Redesigning a minibinder against a Desulforamulus phosphatase

A helix-borne tryptophan is the landmark of this site on the target, 2-hydroxy-3-keto-5-methylthiopentenyl-1-phosphate phosphatase from Desulforamulus. Leucines and a proline extend the nonpolar surface around it, and acidic residues lie nearby. All structures here are predictions, and the verdicts on binding are computed from their interfaces, not measured.

Target sequence: MRLAFFVDFDGTITLEDTCDILLSRHGNPKLWEINQRWENKEISSRECISACLAEMKLTPEDIQRVVREVPIDPYFKTFLQLAGQRQYPVYILSDGYQQIIQGVLDREKITVPFYANRLEYPAPITASFPYYNEECGRCGTCKNGIIKQLIKPGEQRVYLGDGASDFCAAAGCEIIFARGKLARYCQGQQIPYNNFPDFQEVIKWLEQRDK

Starting binder, 70 residues: DRDRDREFARRLAERLTPEEVEKFEEMVRKYAERARERGDDEADEILSDPEAMFLFFRERLSRLRFFPRR

Predicted complex (target, then binder):
């Protein structure tokens, strides 16, 4: 049976969450004040995210530094090669940012289609949300909606992720590789999943499936 | 994970001014004390460990800035 892979980026492909890197380098207590306005329903989630980014006073070089420095899973490229040999499509679905994803893929000389939030340049750097689902509003990029648009008849959905943004989409997929918050979510909901410490485990699973 | 958590906390704490650290700790303490009043047992850990306060900050803002909720 043909597989289609839907892969989270931050903390799944990358060894660190790129938003955490930005927050640790540029965050300040005023972000709590902005968050409080969101908690009090004075601003939307999208307004809160853009205001937080603006408050961090990010420059394009701050973004490029993250792109240069964040390491990726050492087995990710091999996984892409094996999926490509089998003509299994791979898509990156992320609540992170297009410019960071594109930069990291370019650094690694990888081409993979991706769907994510967008950084808006120049100063102040803010965000836009081209895949936002107005009806749901749970995430900046509606991964579940994108999967529905991309999946083809006869394809089995394989989800790979580690975070809370993956809960909704992963629950709808036939095969789940999970760690971190996503694994704990699957355990608590009694959803079957495969633990994957790195992409080597996915490679092994894929090769065994051929036998 | 523990190494990444410690690196996050160290990176943030080293960059903040003493005034910013004090303001940040006050905000986290107030939030944690409200959680304790609701019976959240983890509140005591947050209040007793400076690194836990910074990790709580990350958890709240990561969830909000890049994981929006209504």
């Amino acid at each position: 049976m043909r597989l289609a892979f839907f892969v989270d980026f931050d903390g799944t492909i990358t060894l660190e969450d790129t938003c955490d890197i930005l927050l640790s380098r540029h965050g300040n207590p005023k972000l709590w004040e902005i968050n409080q306005r969101w908690e009090n329903k004075e601003i939307s989630s999208r307004e809160c995210i853009s205001a937080c980014l603006a408050e961090m006073k990010l420059t394009p070089e701050d973004i490029q530094r993250v792109v240069r420095e964040v390491p990726i899973d050492p087995y990710f490229k091999t996984f892409l090669q094996l999926a490509g040999q089998r003509q299994y499509p791979v898509y990156i679905l992320s609540d992170g940012y297009q410019q960071i994803i594109q930069g990291v893929l370019d650094r690694e000389k990888i081409t993979v289609p991706f769907y994510a939030n967008r950084l808006e340049y120049p100063a102040p750097i803010t965000a836009s949300f081209p895949y936002y689902n107005e009806e749901c509003g749970r995430c900046g990029t509606c991964k579940n909606g994108i999967i529905k648009q991309l999946i083809k008849p006869g394809e089995q959905r394989v989800y790979l992720g580690d975070g809370a943004s993956d809960f909704c989409a992963a629950a709808g997929c036939e095969i789940i590789f999970a760690r971190g918050k996503l694994a704990r979510y699957c355990q608590g909901q009694q959803i079957p999943y495969n633990n994957f410490p790195d992409f080597q485990e996915v490679i092994k699973w894929l090769e065994q499936r051929d036998k | 994970d523990r190494d990444r958590d410690r690196e996050f906390a160290r990176r943030l704490a080293e960059r903040l001014t003493p005034e910013e650290v004090e303001k940040f700790e006050e905000m986290v303490r107030k939030y944690a004390e409200r959680a304790r009043e609701r019976g959240d047992d983890e509140a005591d850990e947050i209040l007793s460990d400076p690194e836990a306060m910074f990790l709580f900050f990350r958890e709240r803002l990561s969830r909000l800035r890049f994981f929006p909720r209504r």

At the start, binder helices 2 and 4 meet that tryptophan, target W32, while helix 1 lies along target D20, L23 and S24. Every substitution is made in the binder, and each design is built on and compared with the best so far, called the incumbent.

1. Problem: What follows from changing F to Y at position 56 and R to Q at position 60? Solution: The design is less likely to bind, by the model, and is set aside. In the incumbent, both helix 4 residues rest on target W32, and R60 forms a salt bridge with target E39. The variant cannot be placed reliably. Losing the charge or adding a hydroxyl beside the tryptophan could be responsible.

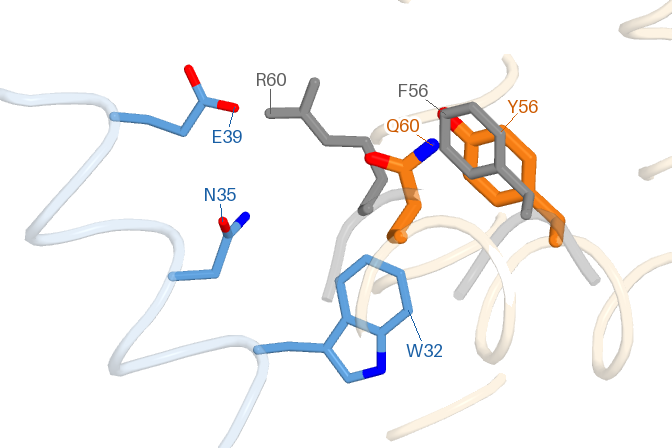
F to Y at position 56 and R to Q at position 60 near target W32 and E39, with old side chains gray, new ones orange and target residues blue. Here and below, any dashes link polar atoms that lie close in one sampled model; a bond that most other predictions lack is treated as absent in the text.

2. Problem: How does the binder fare with R to A at position 15 and R to K at position 65? Solution: The pair is predicted to diminish binding, so the incumbent stays. Binder R15, in helix 1, hydrogen-bonds to the backbone of target S24, R25 and G27, while binder R65, in helix 4, touches target C19 and pairs with D20. With no dependable pose for the variant, neither substitution can be singled out.

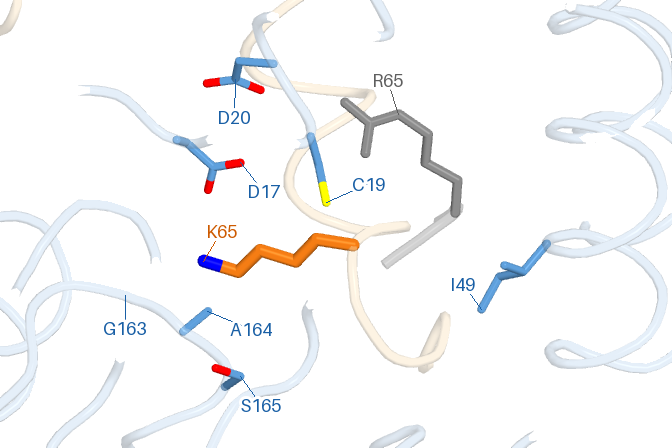
R to K at position 65, overlaid on the earlier pose, near target C19 and D20.

3. Problem: What about R to N at position 15 alone? Solution: It is predicted to boost binding and is carried forward. Asparagine keeps the hydrogen bonds to the backbone of target S24 and R25, though not G27. Binder L12 gains a backbone-to-backbone hydrogen bond with target S24 and a contact with G27, suggesting that a shorter polar side chain lets helix 1 settle closer.

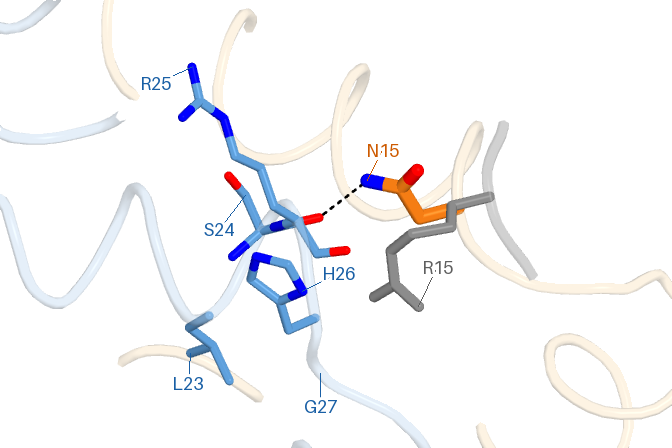
R to N at position 15 beside target S24, R25 and G27.

4. Problem: What do L to M at position 61 and L to F at position 64 do in helix 4? Solution: The design is more likely to bind, by the model, and becomes the incumbent. Where L61 only grazes the target, M61 nestles against target L23, L31 and N35, perhaps helped by its flexibility. Position 64 trades target C19 and Y97 for C52 and L53 while keeping M56, and binder F24 gains target N28 and P29. Either substitution could supply the benefit.

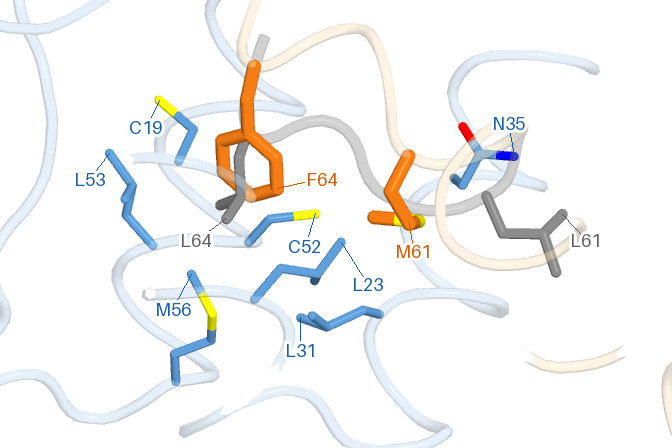
L to M at position 61 and L to F at position 64, with target L23, L31 and C52.

5. Problem: How does R to F at position 60 compare? Solution: This substitution is predicted to diminish binding and is dropped. Phenylalanine still meets target W32 but cannot reproduce arginine's hydrogen bond to target Q36 or salt bridge with E39. The binder shifts, gaining contacts at its positions 64, 66 and 67 while losing some at 24 and 57. Nonpolar contact alone seems a poor replacement at this polar edge.

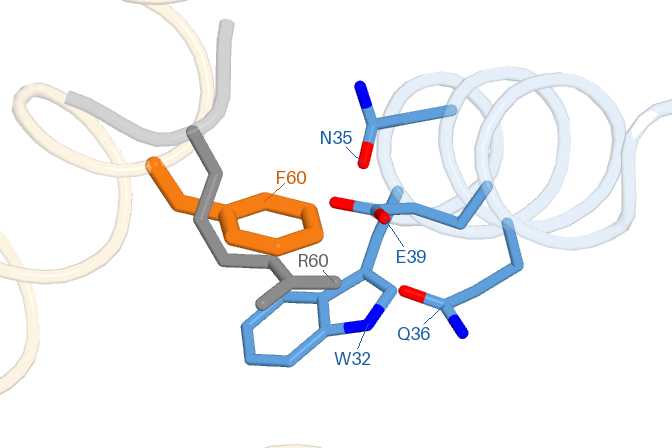
R to F at position 60 beside target W32, Q36 and E39.

6. Problem: What if M to Y at position 27 accompanies R to F at position 60? Solution: By the model, this design is far less likely to bind, and the incumbent stands. Binder M27, in helix 2, lies against target P29, W32 and E33. No trustworthy pose shows what tyrosine does there. Removing arginine's polar contacts probably contributes, but the contacts do not explain the larger drop.

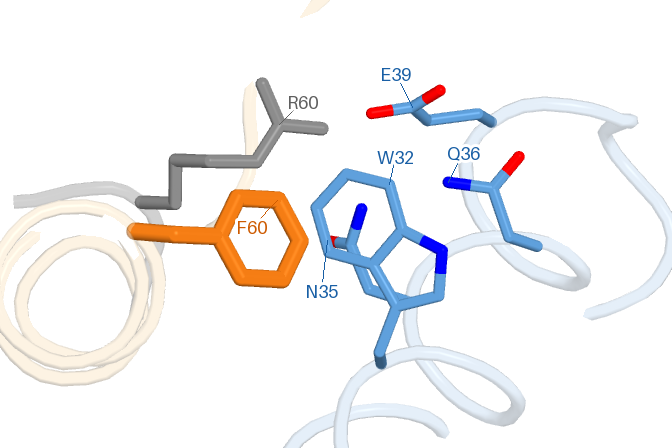
R to F at position 60, with target W32, N35, Q36 and E39.

7. Problem: In the binder's tail, what comes of F to V at position 67 and P to K at position 68? Solution: Predicted binding is about the same, and neither is adopted. Valine gives up phenylalanine's contacts with target A164 and S165, and lysine, like proline, only brushes the target around R138. Binder R4 gains target E16. These tail positions appear tolerant.

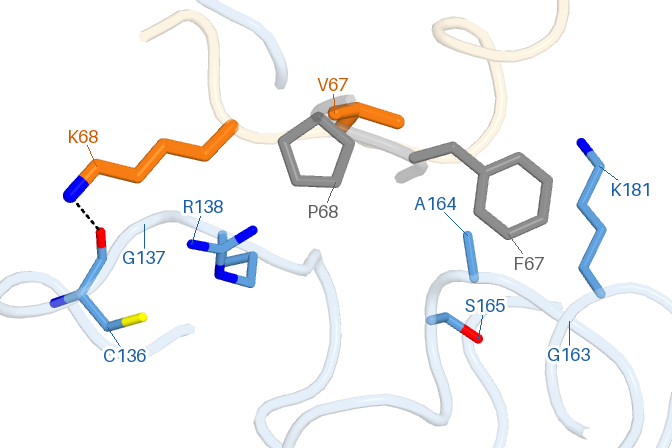
F to V at position 67 and P to K at position 68 near target R138, A164 and S165.

8. Problem: What is the effect of M to L at position 61 with R to Y at position 63? Solution: Together they are predicted to diminish binding and are discarded. Leucine reaches the same target residues as methionine, while position 63 leaves target W38 for a glancing contact with I49. Binder R58 gains a salt bridge with target D20, but binder M27, F66 and F67 lose contacts. These mixed changes point to no clear cause.

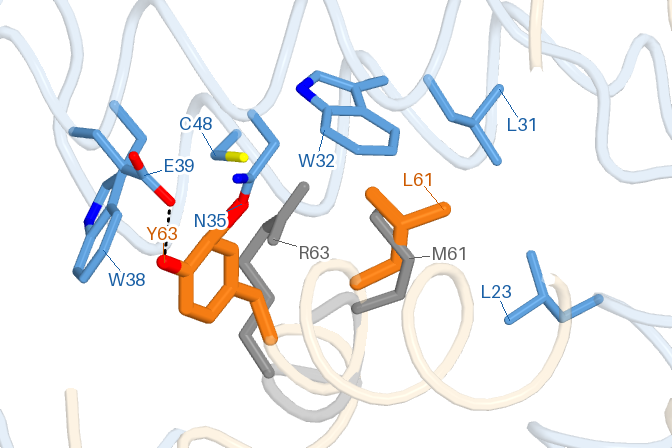
M to L at position 61 and R to Y at position 63, with target L23, L31 and W38.

9. Problem: How does helix 1 take R to Q at position 4 and F to L at position 8? Solution: The design is much less likely to bind, by the model, and goes no further. In the incumbent, R4 hydrogen-bonds to the backbone of target L15, and F8 covers target D20, L23 and S24. The variant's placement is uncertain, but the smaller side chains may fall short of these partners.

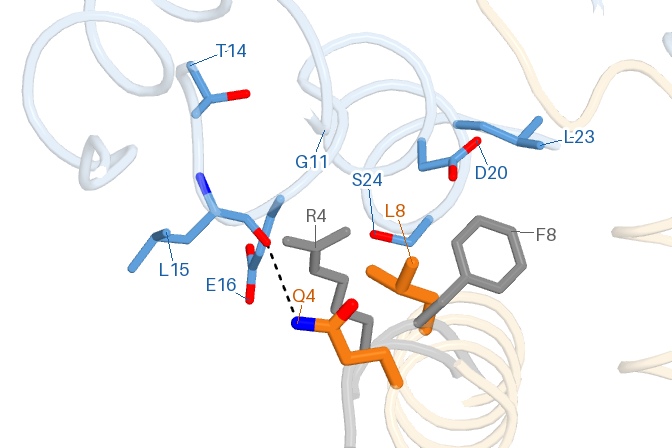
R to Q at position 4 and F to L at position 8 near target L15, D20 and L23.

10. Problem: What happens with R to E at position 11 and E to A at position 20? Solution: They are predicted to diminish binding sharply, leaving the incumbent in place. Binder R11, in helix 1, forms a salt bridge with target E16 and a hydrogen bond with S24, while binder E20, in helix 2, touches target P29. No reliable pose emerges. Repulsion from target E16 is plausible, although the alanine may also matter.

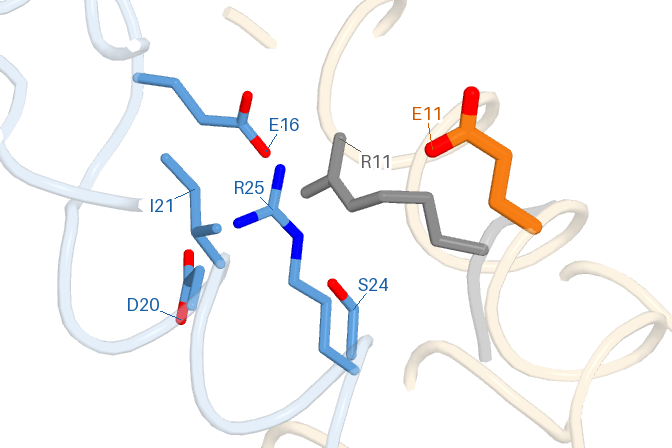
R to E at position 11, overlaid on the earlier pose, near target E16, S24 and R25.

11. Problem: Where do K to Q at position 23 and R to E at position 58 lead? Solution: By the model, the result is far less likely to bind, and it is not kept. Binder K23, in helix 2, leans on target P29, and binder R58, in helix 4, on target D20. The variant has no convincing placement, but making the binder more negative may suit this acidic surface poorly.

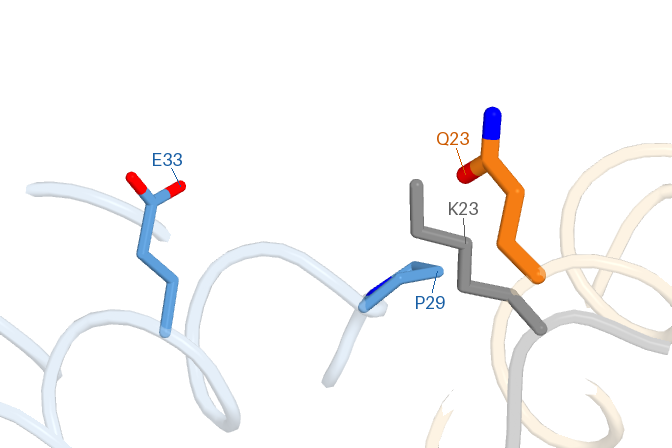
K to Q at position 23 beside target P29 and E33.

12. Problem: What does M to Y at position 27 do alongside V to A at position 28? Solution: This pair is predicted to boost binding and joins the incumbent. Tyrosine preserves methionine's contacts with target P29, W32 and E33 and adds a hydrogen bond to E33, while alanine only skims W32, which valine rests against. Some contacts disappear elsewhere, including binder R65's salt bridge with target D17. The new hydrogen bond may help, or alanine may make room for the ring.

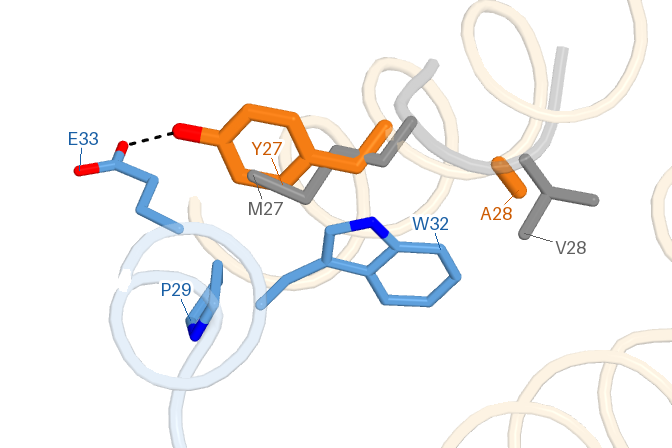
M to Y at position 27 and V to A at position 28, with target P29, W32 and E33.

13. Problem: How do L to Y at position 16 and R to Q at position 60 perform? Solution: They are predicted to diminish binding greatly and are rejected. Binder L16, in a loop, makes only faint contact with target G27 and N28, whereas binder R60 lies on target W32 and pairs with E39. The variant's pose is unresolved. Replacing R60 again accompanies a decline, though the tyrosine could add to it.

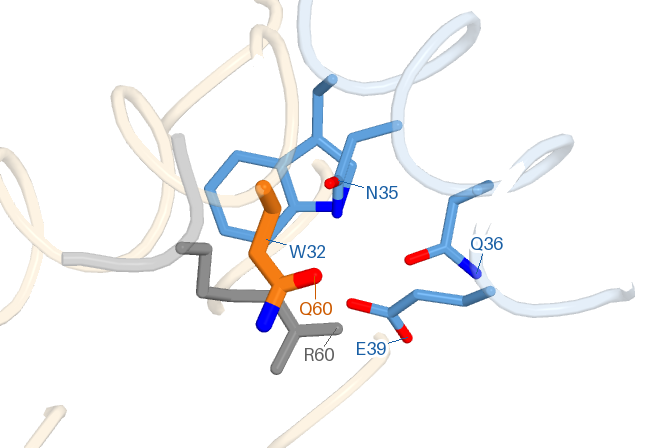
R to Q at position 60, overlaid on the earlier pose, near target W32 and E39.

14. Problem: What results from R to M at position 63 and R to K at position 65? Solution: The design is about as likely to bind, by the model, so the incumbent remains. Methionine reaches target C52, whereas R63 has no consistent partner. Position 65 exchanges a backbone hydrogen bond with target S45 for a salt bridge with D17, and binder F24 loses target W32. The gains and losses may cancel.

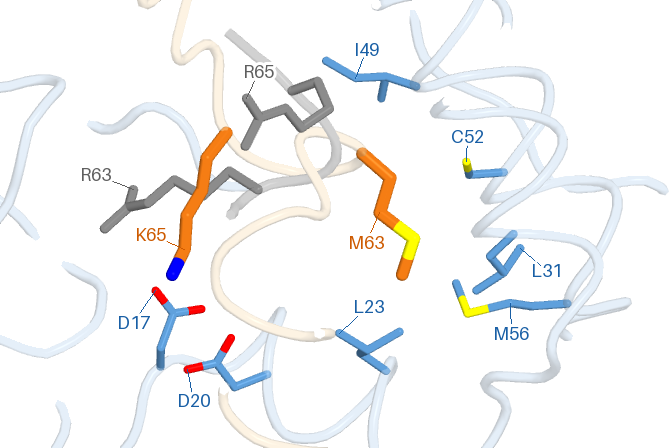
R to M at position 63 and R to K at position 65 near target D17 and C52, with the old binder overlaid on the new pose.

15. Problem: What of S to W at position 62 and F to E at position 66? Solution: These helix 4 substitutions are predicted to diminish binding severely and are left behind. Serine hardly reaches target K181, whereas tryptophan lands on target C19, and the binder shifts. Glutamate loses phenylalanine's close fit against target R138 and C139. Added bulk at 62, the lost ring at 66, or both could be the cause.

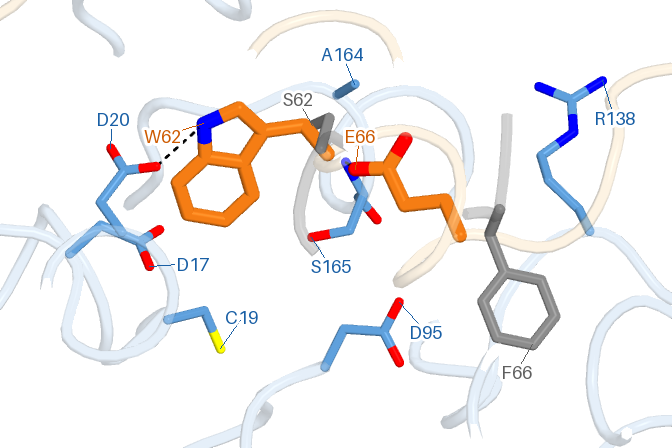
S to W at position 62 and F to E at position 66 near target C19, D20 and R138.

16. Problem: How does the binder respond to L to F at position 12 and F to G at position 64? Solution: It is more likely to bind, by the model, and both are kept. In helix 1, F12 adds target L23 to its contacts with S24 and G27, though the backbone hydrogen bond goes. Glycine gives up target I49 and C52, and binder F24 and F57 also lose contacts, but binder M61 gains target W32 and binder S62 hydrogen-bonds to target D20. The larger ring may fit better, or glycine may let helix 4 resettle.

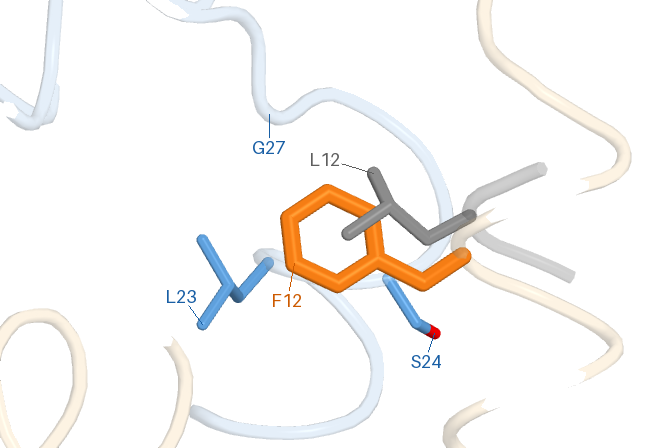
L to F at position 12 beside target L23, S24 and G27.

Design 16 is the overall best. It has a confidently predicted interface and is far more likely to bind, by the model, than the starting binder, from which it differs by F12, N15, Y27, A28, M61 and G64.

Final sequence: DRDRDREFARRFAENLTPEEVEKFEEYARKYAERARERGDDEADEILSDPEAMFLFFRERMSRGRFFPRR

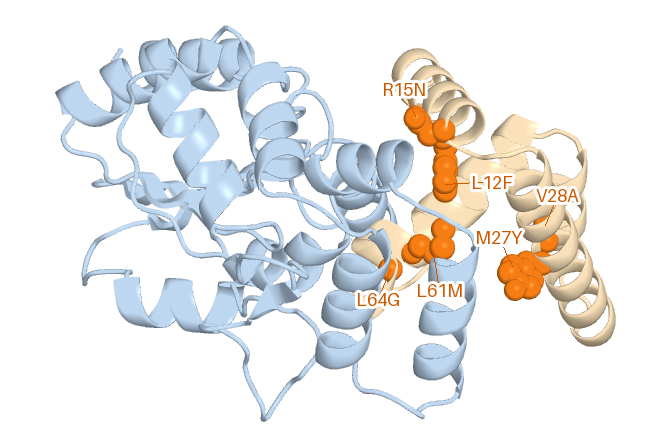
The final complex, with the target pale blue, the binder pale orange and side chains that differ from the start as orange spheres.

What does this target want from a binder? The predictions favor aromatic and long side chains around target W32, supplied by binder Y27, Y31, F56, F57, R60 and M61, with Y27 also hydrogen-bonding to target E33. Along helix 1, they favor rings at positions 8 and 12 over target L23 and S24, and a short polar residue at 15. Binder F66 provides another aromatic anchor by target R138 and C139, while arginines at binder positions 4, 11, 58 and 60 complement the acidic surface.

Most substitutions come in pairs, so the clearest individual preferences are asparagine over arginine at 15 and arginine over phenylalanine at 60. Binder positions 63, 65, 67 and 68 accept some changes, and 64 needs no large side chain. The predictions argue against replacing R60, and against designs that shrink positions 4 and 8 together, put glutamate at 11, 58 or 66, or put tryptophan at 62.